The binder covers a stretch of strand surface on a DUF3768 domain-containing protein from Sphingomonas, together with neighbouring loops and short helices. The surface mixes aromatic, aliphatic and charged side chains. All structures and outcomes here are computed rather than measured, and may be mistaken.

Target sequence: MTADTVSRTEPINTETVSRTARIAALSDRCRHGLDRNARHMITQNLRATLDQNGPVHGLLATSRLVKAIREYQFTADDGPERDFGAFDFDGHRVCFKVDCYEPSMEWGAEDPSDASATVRVMTIMLTSDY

Starting binder, a nanobody: QVKLQQSGGGLVQPGGSLRLSCAASESHIIHSKLGWYRQAPGNQRELVATILGRRFKDYADSVKGRFTISRDNAKNTVYLQMNNLEPGDTAVYYCNLTVRKFPLQSETYWGQGTQVTVSS

Backbone model:
Amino acid sequence: MTADTVSRTEPINTETVSRTARIAALSDRCRHGLDRNARHMITQNLRATLDQNGPVHGLLATSRLVKAIREYQFTADDGPERDFGAFDFDGHRVCFKVDCYEPSMEWGAEDPSDASATVRVMTIMLTSDY
Amino acid sequence: QVKLQQSGGGLVQPGGSLRLSCAASESHIIHSKLGWYRQAPGNQRELVATILGRRFKDYADSVKGRFTISRDNAKNTVYLQMNNLEPGDTAVYYCNLTVRKFPLQSETYWGQGTQVTVSS
């Protein structure tokens, strides 16, 4: 496509698409451990499950789980903001969710696309914990 | 505040089928855990099926292979397809939606209930 006669097709609001893409990028930064203001949490039930064969096994399993979350391949059913995923891990059904709050953590964020006004929390859990 | 509106119950003969629907008043069900419970007279409410995401469906043993839970995110609706119904499936069926409100906190919402009766 080197010609200037490219036909344009933009079926949706470009600002809405751009906003969604910004939110997805911020979700990715949180999931990848690249957001210094983000918090990562794990439910007590999942922690116990990972540790059931002792603390060394639990540490190694946790490292593999974090890697699996970073490498998670999103589908259309996960939504466009890349803030939720679920998969089988070591015979267990696990999921992660990135939630977005205003900095005091008392309210949900008014504009999730504004990184300077938000704090992201990724919770890792068994699907039964959801 | 999420409101759940149920439909699709009724009277059916053994071996018949029904499809239950539960529509949420808000568009945030994509990342919600959705489920169906039932309660027969004199019994405790029991889990029938849950769905998280599109892939993670769980069923009570008594309905496996006969019931299918599904969701249509565009319509904010969860369904329970019930096939090969038995008299033991007679109950009031409730849909259920769980959303996360804050880190480690969730809220659960219930539909109004719909009667399913299986009799000859």

Numbering runs sequentially along each chain, not by an antibody scheme. Each candidate makes substitutions in the binder that leads so far, the incumbent.

## Positions 30, 98 and 100

We change isoleucine 30 to arginine, threonine 98 to valine and arginine 100 to leucine. Ile30 grazes target Asp77, Thr98 grazes target Tyr130, and Arg100 rests against target Met125 and Tyr130. Would this tighten or loosen the predicted grip?

Tighten it, and all three carry forward. Arg30 forms salt bridges with target Glu81 and Asp83. Val98 and Leu100 meet target Tyr130, and Leu100's backbone hydrogen-bonds to target Lys97. Charge pairing and nonpolar contact may both help, though we cannot divide the credit.

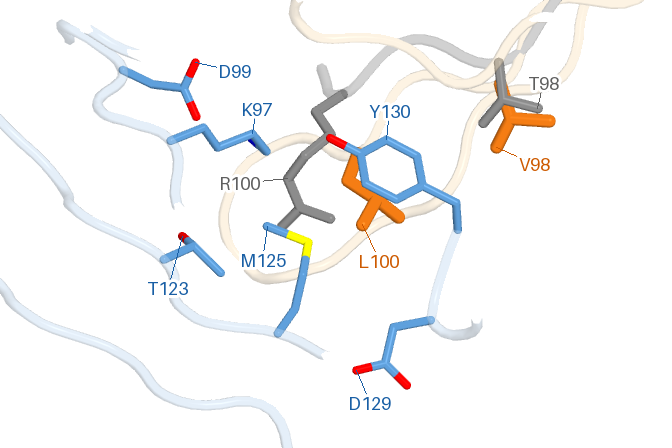
Arginine 100 to leucine and threonine 98 to valine near target Lys97 and Tyr130, with old side chains gray, new ones orange and target residues blue. Throughout, dashed lines are the polar contacts of just the one model drawn; the text counts only contacts that most of the models share.

## Positions 53 and 56

Now take glycine 53 to serine and phenylalanine 56 to leucine. Gly53 skims target Phe84, while Phe56 lies across target Ala86, Phe87, Asp88, Arg93 and Thr127. Is this candidate predicted to bind less well than the incumbent?

Yes, far less well. Ser53 finds no lasting partner, and Leu56 keeps only target Ala86. Leucine probably cannot cover what the flat ring does.

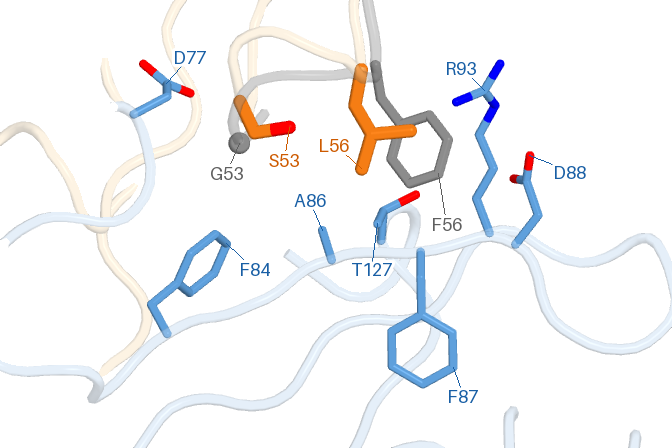
Phenylalanine 56 to leucine and glycine 53 to serine, near target Phe84, Ala86 and Arg93.

## Positions 53 and 100

Consider glycine 53 to glutamine with leucine 100 to arginine. Gly53 only brushes target Phe84; Leu100 contacts target Lys97 and Tyr130. Is it correct that this candidate outperforms the incumbent in predicted binding?

Incorrect; it falls far short. Gln53 reaches target Phe84, and Arg100 keeps target Tyr130 but trades the Lys97 hydrogen bond for one to the Asp129 backbone. Binder Arg30 and His31 both lose target Asp83, which may outweigh the gains.

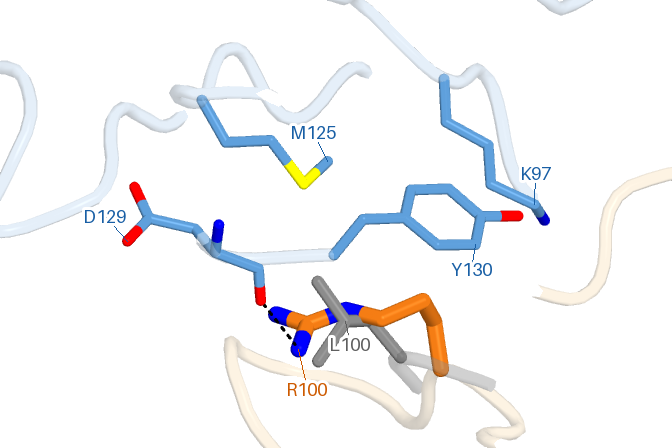
Leucine 100 to arginine, near target Lys97, Asp129 and Tyr130.

## Positions 28, 54 and 56

We change histidine 28 to tyrosine, arginine 54 to threonine and phenylalanine 56 to asparagine. His28 grazes target Glu81, Arg54 engages target Tyr72, Asp77 and Asp78, and Phe56 covers the patch around target Ala86. Does predicted binding drop?

Yes, steeply. Tyr28 holds nothing, Thr54 contacts only target Asp77, and Asn56 merely hydrogen-bonds to target Arg93, which loses its salt bridge with binder Asp58. Giving up both charge pairing and ring coverage is the likely cost.

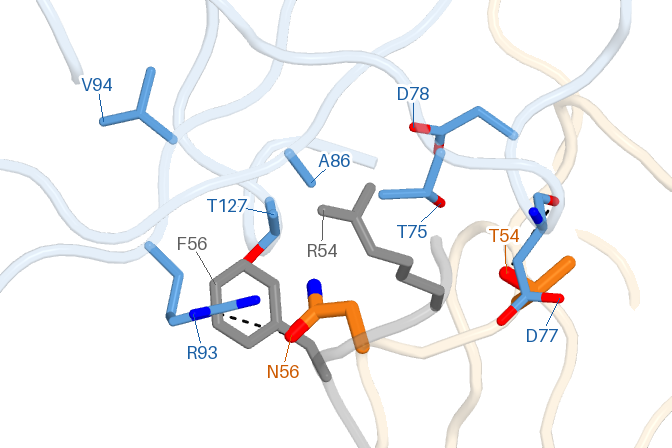
Arginine 54 to threonine and phenylalanine 56 to asparagine, near target Asp77, Asp78 and Arg93.

## Positions 32, 102 and 104

Take serine 32 to aspartate, phenylalanine 102 to valine and leucine 104 to phenylalanine. Ser32 skims target Tyr130, Phe102 touches target Met41, Tyr101, Met105 and Val121, and Leu104 meets target Met41 and Thr43. Is the expected effect on affinity positive, negative or null?

Strongly negative, most likely. Asp32 and Phe104 add no partners, while Val102 retains only target Tyr101. Binder Arg54 also loses target Tyr72 and Asp78. Uncompensated losses may explain the result.

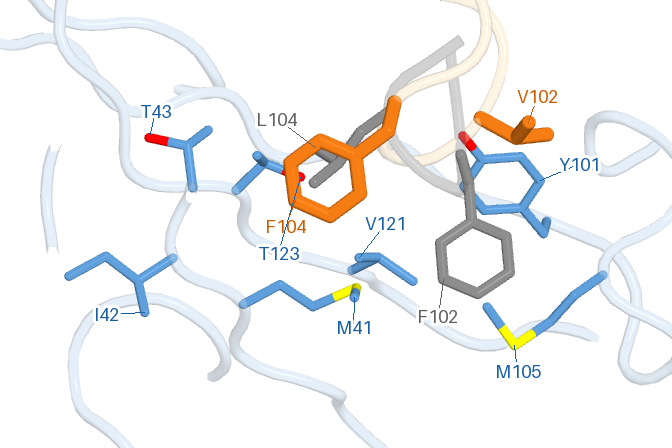
Phenylalanine 102 to valine and leucine 104 to phenylalanine, near target Met41, Thr43 and Tyr101.

## Positions 30, 52 and 104

Here we change arginine 30 to histidine, leucine 52 to phenylalanine and leucine 104 to arginine. Arg30 pairs with target Glu81 and Asp83, Leu52 sits against target Phe84, Thr127 and Tyr130, and Leu104 against target Met41 and Thr43. What verdict describes the predicted change in binding?

Decline. His30 swaps the salt bridges for contact with target Asp78 and Gly79 and a hydrogen bond to Asp83. Phe52 adds target Cys95, but Arg104 loses hold, perhaps because a charge suits the methionine's surroundings poorly.

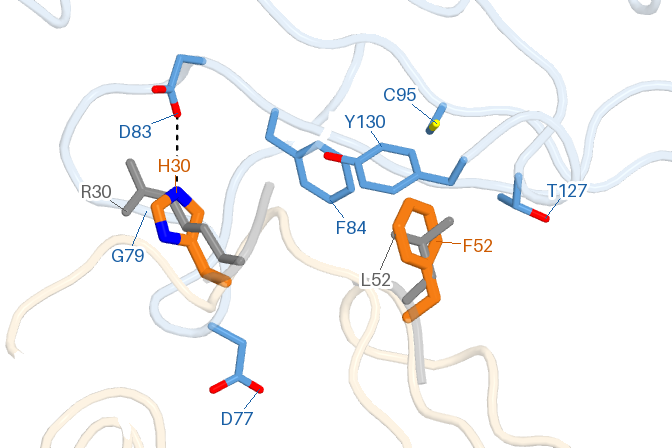
Arginine 30 to histidine and leucine 52 to phenylalanine, near target Asp83, Phe84 and Cys95.

## Positions 53 and 106

Try glycine 53 to threonine and serine 106 to leucine. Gly53 hardly reaches target Phe84, and Ser106 has no stable partner. Would the modelled grip tighten or loosen?

Tighten, and this candidate becomes the incumbent. Thr53 rests on target Phe84 and Leu106 on target Tyr130, plausibly covering more of both rings. Binder His31 and Lys33 gain hydrogen bonds to the target backbone at Asp78 and Thr127, respectively, although binder Arg30 loses its salt bridges.

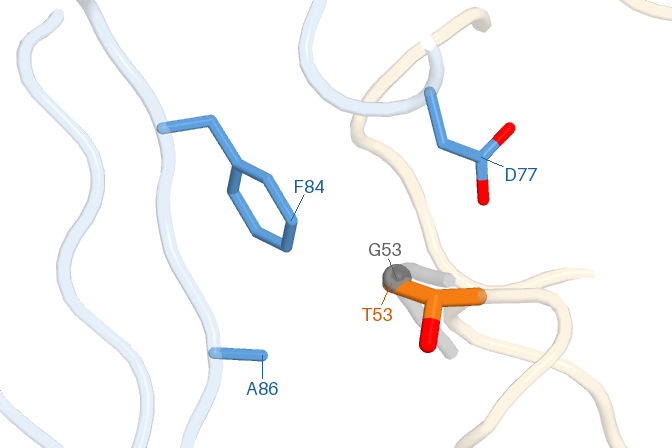
Glycine 53 to threonine, near target Asp77, Phe84 and Ala86.

## Positions 32, 53 and 100

We change serine 32 to alanine, threonine 53 to tyrosine and leucine 100 to methionine. Ser32 brushes target Tyr130, Thr53 meets target Phe84, and Leu100 touches target Thr123 and Tyr130. Should we expect weaker binding than the incumbent's?

Yes, weaker. Ala32 changes little, Tyr53 extends to target Asp78 and Gly79, and Met100 spreads across target Thr43, Lys97, Met125, Asp129 and Tyr130. Binder Arg30 regains its salt bridges, yet binder His31 and Lys33 lose their new hydrogen bonds. The longer side chains may disturb that seating.

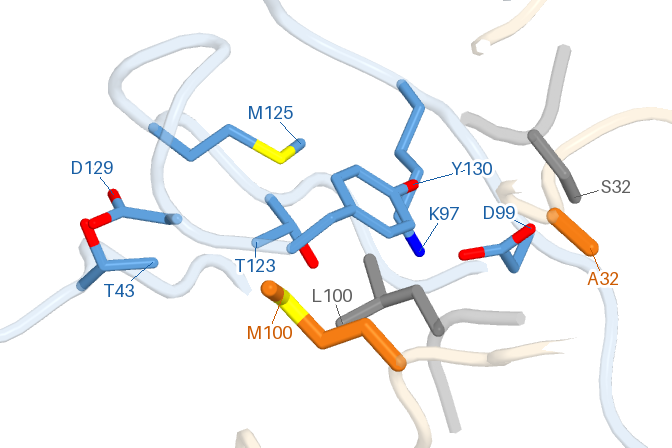
Leucine 100 to methionine and serine 32 to alanine, near target Lys97, Met125 and Tyr130.

## Positions 33 and 103

Consider lysine 33 to arginine and proline 103 to leucine. Lys33 lies against target Tyr130 and hydrogen-bonds to the backbone there and at Thr127; Pro103 grazes target Met41. Can we say this candidate beats the incumbent in predicted binding?

No; it does much worse. Arg33 keeps target Tyr130 but loses Thr127, and Leu103 still only grazes target Met41. Arginine's broader tip may fit badly, or removing proline may slacken the loop.

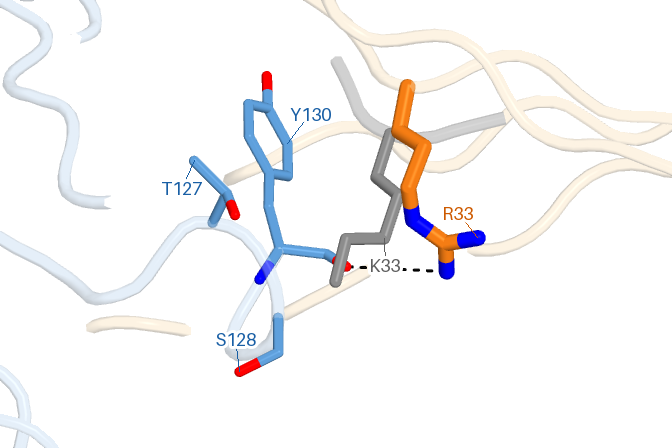
Lysine 33 to arginine, near target Thr127, Ser128 and Tyr130.

## Positions 56 and 102

Now take phenylalanine 56 to serine and phenylalanine 102 to glycine. Phe56 covers target Ala86, Phe87, Asp88 and Arg93; Phe102 contacts target Arg39, Met41, Tyr101, Met105 and Val121. Does computed binding fall?

Yes, sharply. Ser56 just brushes target Arg93, and Gly102 target Tyr101. Binder Arg55 and Asp58 lose their salt bridges to target Asp88 and Arg93, suggesting that the neighbouring ring at 56 supports them.

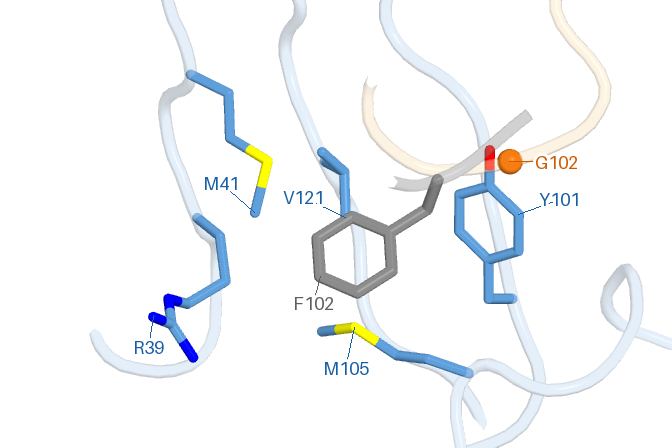
Phenylalanine 102 to glycine, near target Met41, Tyr101 and Val121.

## Positions 102 and 106

We change phenylalanine 102 to threonine and leucine 106 to tryptophan. Phe102 occupies the patch around target Tyr101, and Leu106 touches target Tyr130. Do we rate this positive, negative or null for predicted affinity?

Positive, most likely, and both substitutions carry forward. Thr102 meets target Glu106, while the broad Trp106 spans target Thr43 and Tyr130. Binder Pro103 settles against target Met41 and Tyr101, and binder Lys101 makes a backbone hydrogen bond to target Tyr101. The reseated loop apparently compensates for the missing phenylalanine.

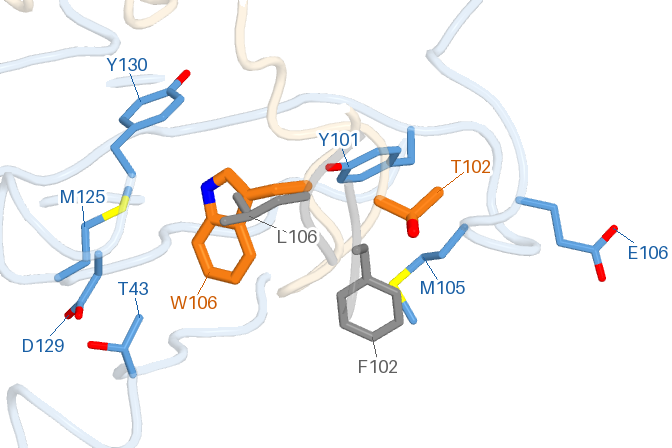
Phenylalanine 102 to threonine and leucine 106 to tryptophan, near target Thr43, Glu106 and Tyr130.

## Positions 98 and 102

Take valine 98 to glycine and threonine 102 to isoleucine. Val98 leans on target Tyr130, and Thr102 on target Glu106. What happens to modelled binding?

Deterioration. Gly98 scarcely reaches target Tyr130, Ile102 turns to target Tyr101, and binder Lys101 loses its backbone hydrogen bond. Reduced packing and an altered loop could each contribute.

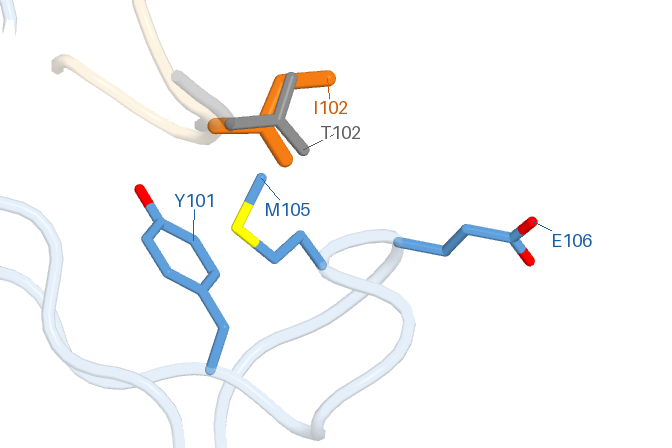
Threonine 102 to isoleucine, near target Tyr101, Met105 and Glu106.

## Positions 56 and 106

Try phenylalanine 56 to leucine with tryptophan 106 to phenylalanine. Phe56 covers target Ala86 through Asp88 and Arg93; Trp106 spans target Thr43 and Tyr130. Would the expected grip be tighter or looser?

Much looser. Leu56 retains only target Arg93. Phe106 keeps target Tyr130 but exchanges Thr43 for Met125 and Asp129, and binder Lys33 loses its bond to target Thr127. Poor coverage by leucine is again a plausible cause.

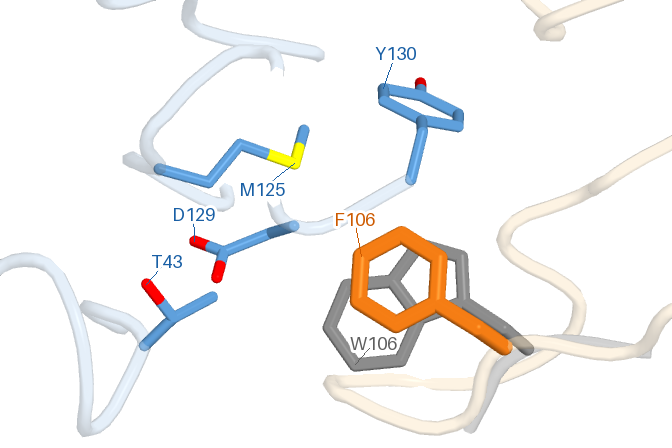
Tryptophan 106 to phenylalanine, near target Thr43, Met125 and Tyr130.

## Positions 30 and 56

We change arginine 30 to histidine and phenylalanine 56 to isoleucine. Arg30 now rests on target Gly79, and Phe56 lies between target Ala86 and Arg93. Is this candidate predicted to bind less well?

Yes, less well. His30 has no lasting contact, and Ile56 reaches target Arg93 and Thr127 but leaves Ala86 through Asp88. Binder Arg55 loses its salt bridge too. Nonpolar character alone seems insufficient at 56.

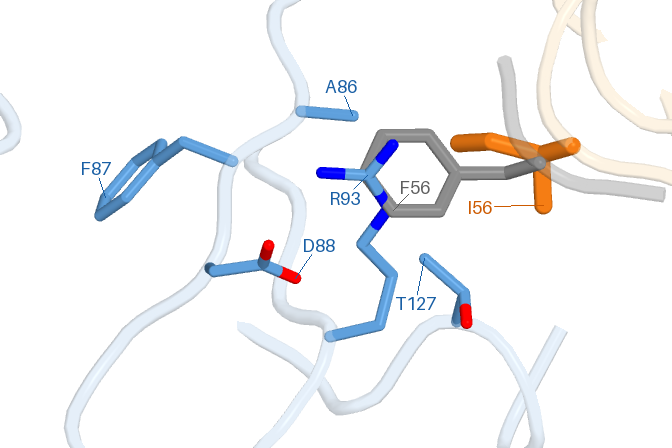
Phenylalanine 56 to isoleucine, near target Ala86, Arg93 and Thr127.

## Positions 30 and 58

Consider arginine 30 to tyrosine and aspartate 58 to leucine. Arg30 touches target Gly79, and Asp58 pairs with target Arg93. Is it fair to expect this candidate to outperform the incumbent?

No; it is predicted to trail far behind. Neither new side chain holds the target, and binder Lys33 loses target Thr127. Leucine cannot balance the arginine's charge, which probably contributes.

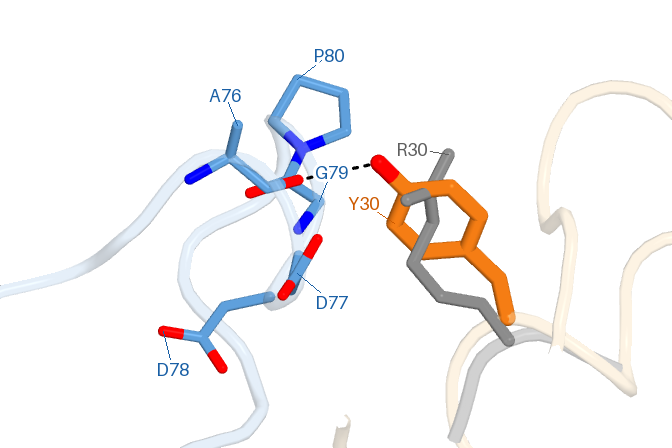
Arginine 30 to tyrosine, near target Asp77, Asp78 and Gly79.

## Positions 32, 52 and 58

Take serine 32 to aspartate, leucine 52 to asparagine and aspartate 58 to proline. Ser32 skims target Tyr130, Leu52 nestles among target Phe84, Cys95, Thr127 and Tyr130, and Asp58 pairs with target Arg93. Does predicted binding go down?

Yes, a long way, and the binder shifts position. Asp32 engages target Lys97 and Tyr130 but approaches the like-charged Asp99. Asn52 keeps only target Tyr130, and Pro58 holds nothing. The new polar contacts seemingly cannot replace the nonpolar packing and the lost salt bridge.

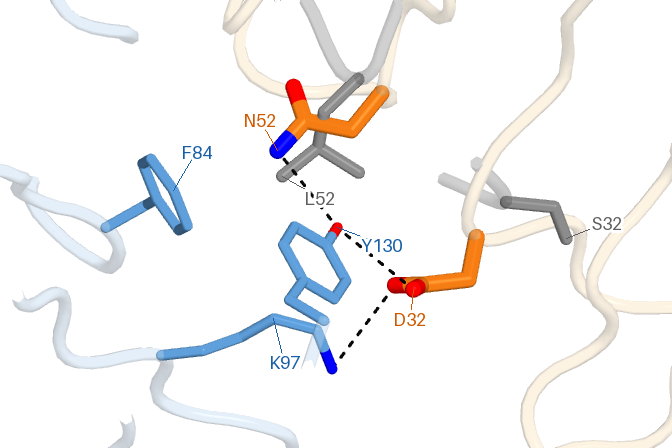
Leucine 52 to asparagine and serine 32 to aspartate near target Phe84, Lys97 and Tyr130, with the old binder laid onto the new pose.

## Positions 100 and 106

We change leucine 100 to phenylalanine and tryptophan 106 to leucine. Leu100 touches target Thr123, and Trp106 meets target Thr43 and Tyr130. Is the predicted effect on affinity positive, negative or null?

Negative, most likely. Phe100 adds target Lys97, Met125 and Tyr130, but Leu106 gives up target Thr43 and binder Lys101 loses its backbone hydrogen bond. Wider contact at 100 apparently does not offset those losses.

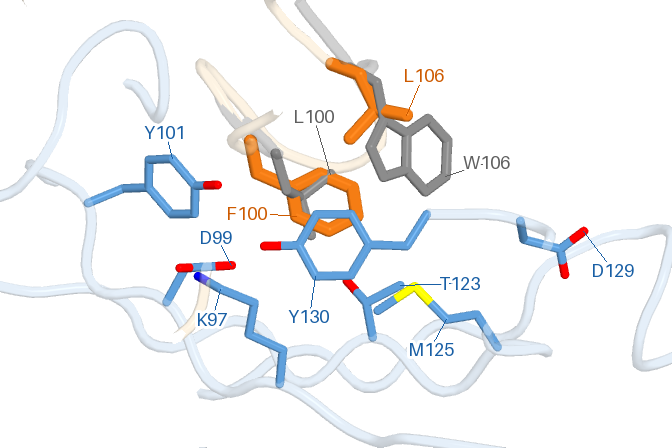
Leucine 100 to phenylalanine and tryptophan 106 to leucine, near target Lys97, Thr123 and Tyr130.

## What the predictions favor

The best design is the candidate that introduces Thr102 and Trp106, and it also carries Arg30, Thr53, Val98 and Leu100. It has a confidently modelled interface and is predicted to bind far better than the starting nanobody.

Its sequence: QVKLQQSGGGLVQPGGSLRLSCAASESHIRHSKLGWYRQAPGNQRELVATILTRRFKDYADSVKGRFTISRDNAKNTVYLQMNNLEPGDTAVYYCNLVVLKTPLQWETYWGQGTQVTVSS

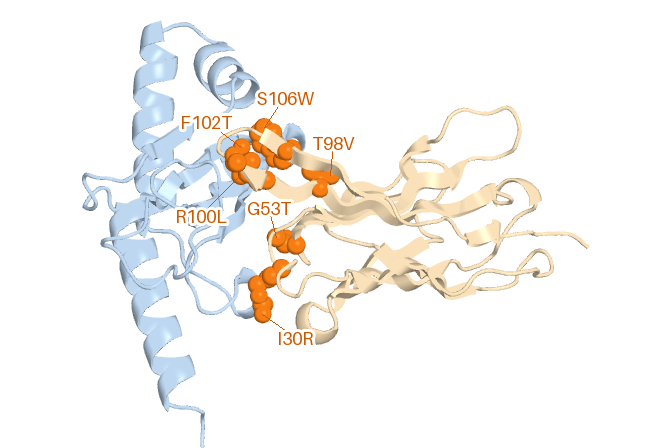
The whole final complex, with the target pale blue, the binder pale orange and side chains that differ from the start as orange spheres.

Substitutions always come in groups here, so each preference is an inference. The predictions favor surrounding target Tyr130 with nonpolar side chains, namely binder Leu52, Val98 and Trp106, while binder His31 and Lys33 hydrogen-bond to the target backbone. They favor a compact threonine at binder position 53 against target Phe84, and an aromatic ring at 56: every candidate that replaces Phe56 fares worse. Around that ring, binder Arg54, Arg55 and Asp58 complement target Asp77, Asp88 and Arg93.

Elsewhere in the binder, they favor arginine at 30, leucine at 100 and, alongside Trp106, threonine at 102, with Pro103 and Leu104 against target Met41. They disfavor aspartate at 32, a polar residue at 52, removing the charge at 58, and extra bulk at 53 or 100 that adds contacts while costing existing hydrogen bonds.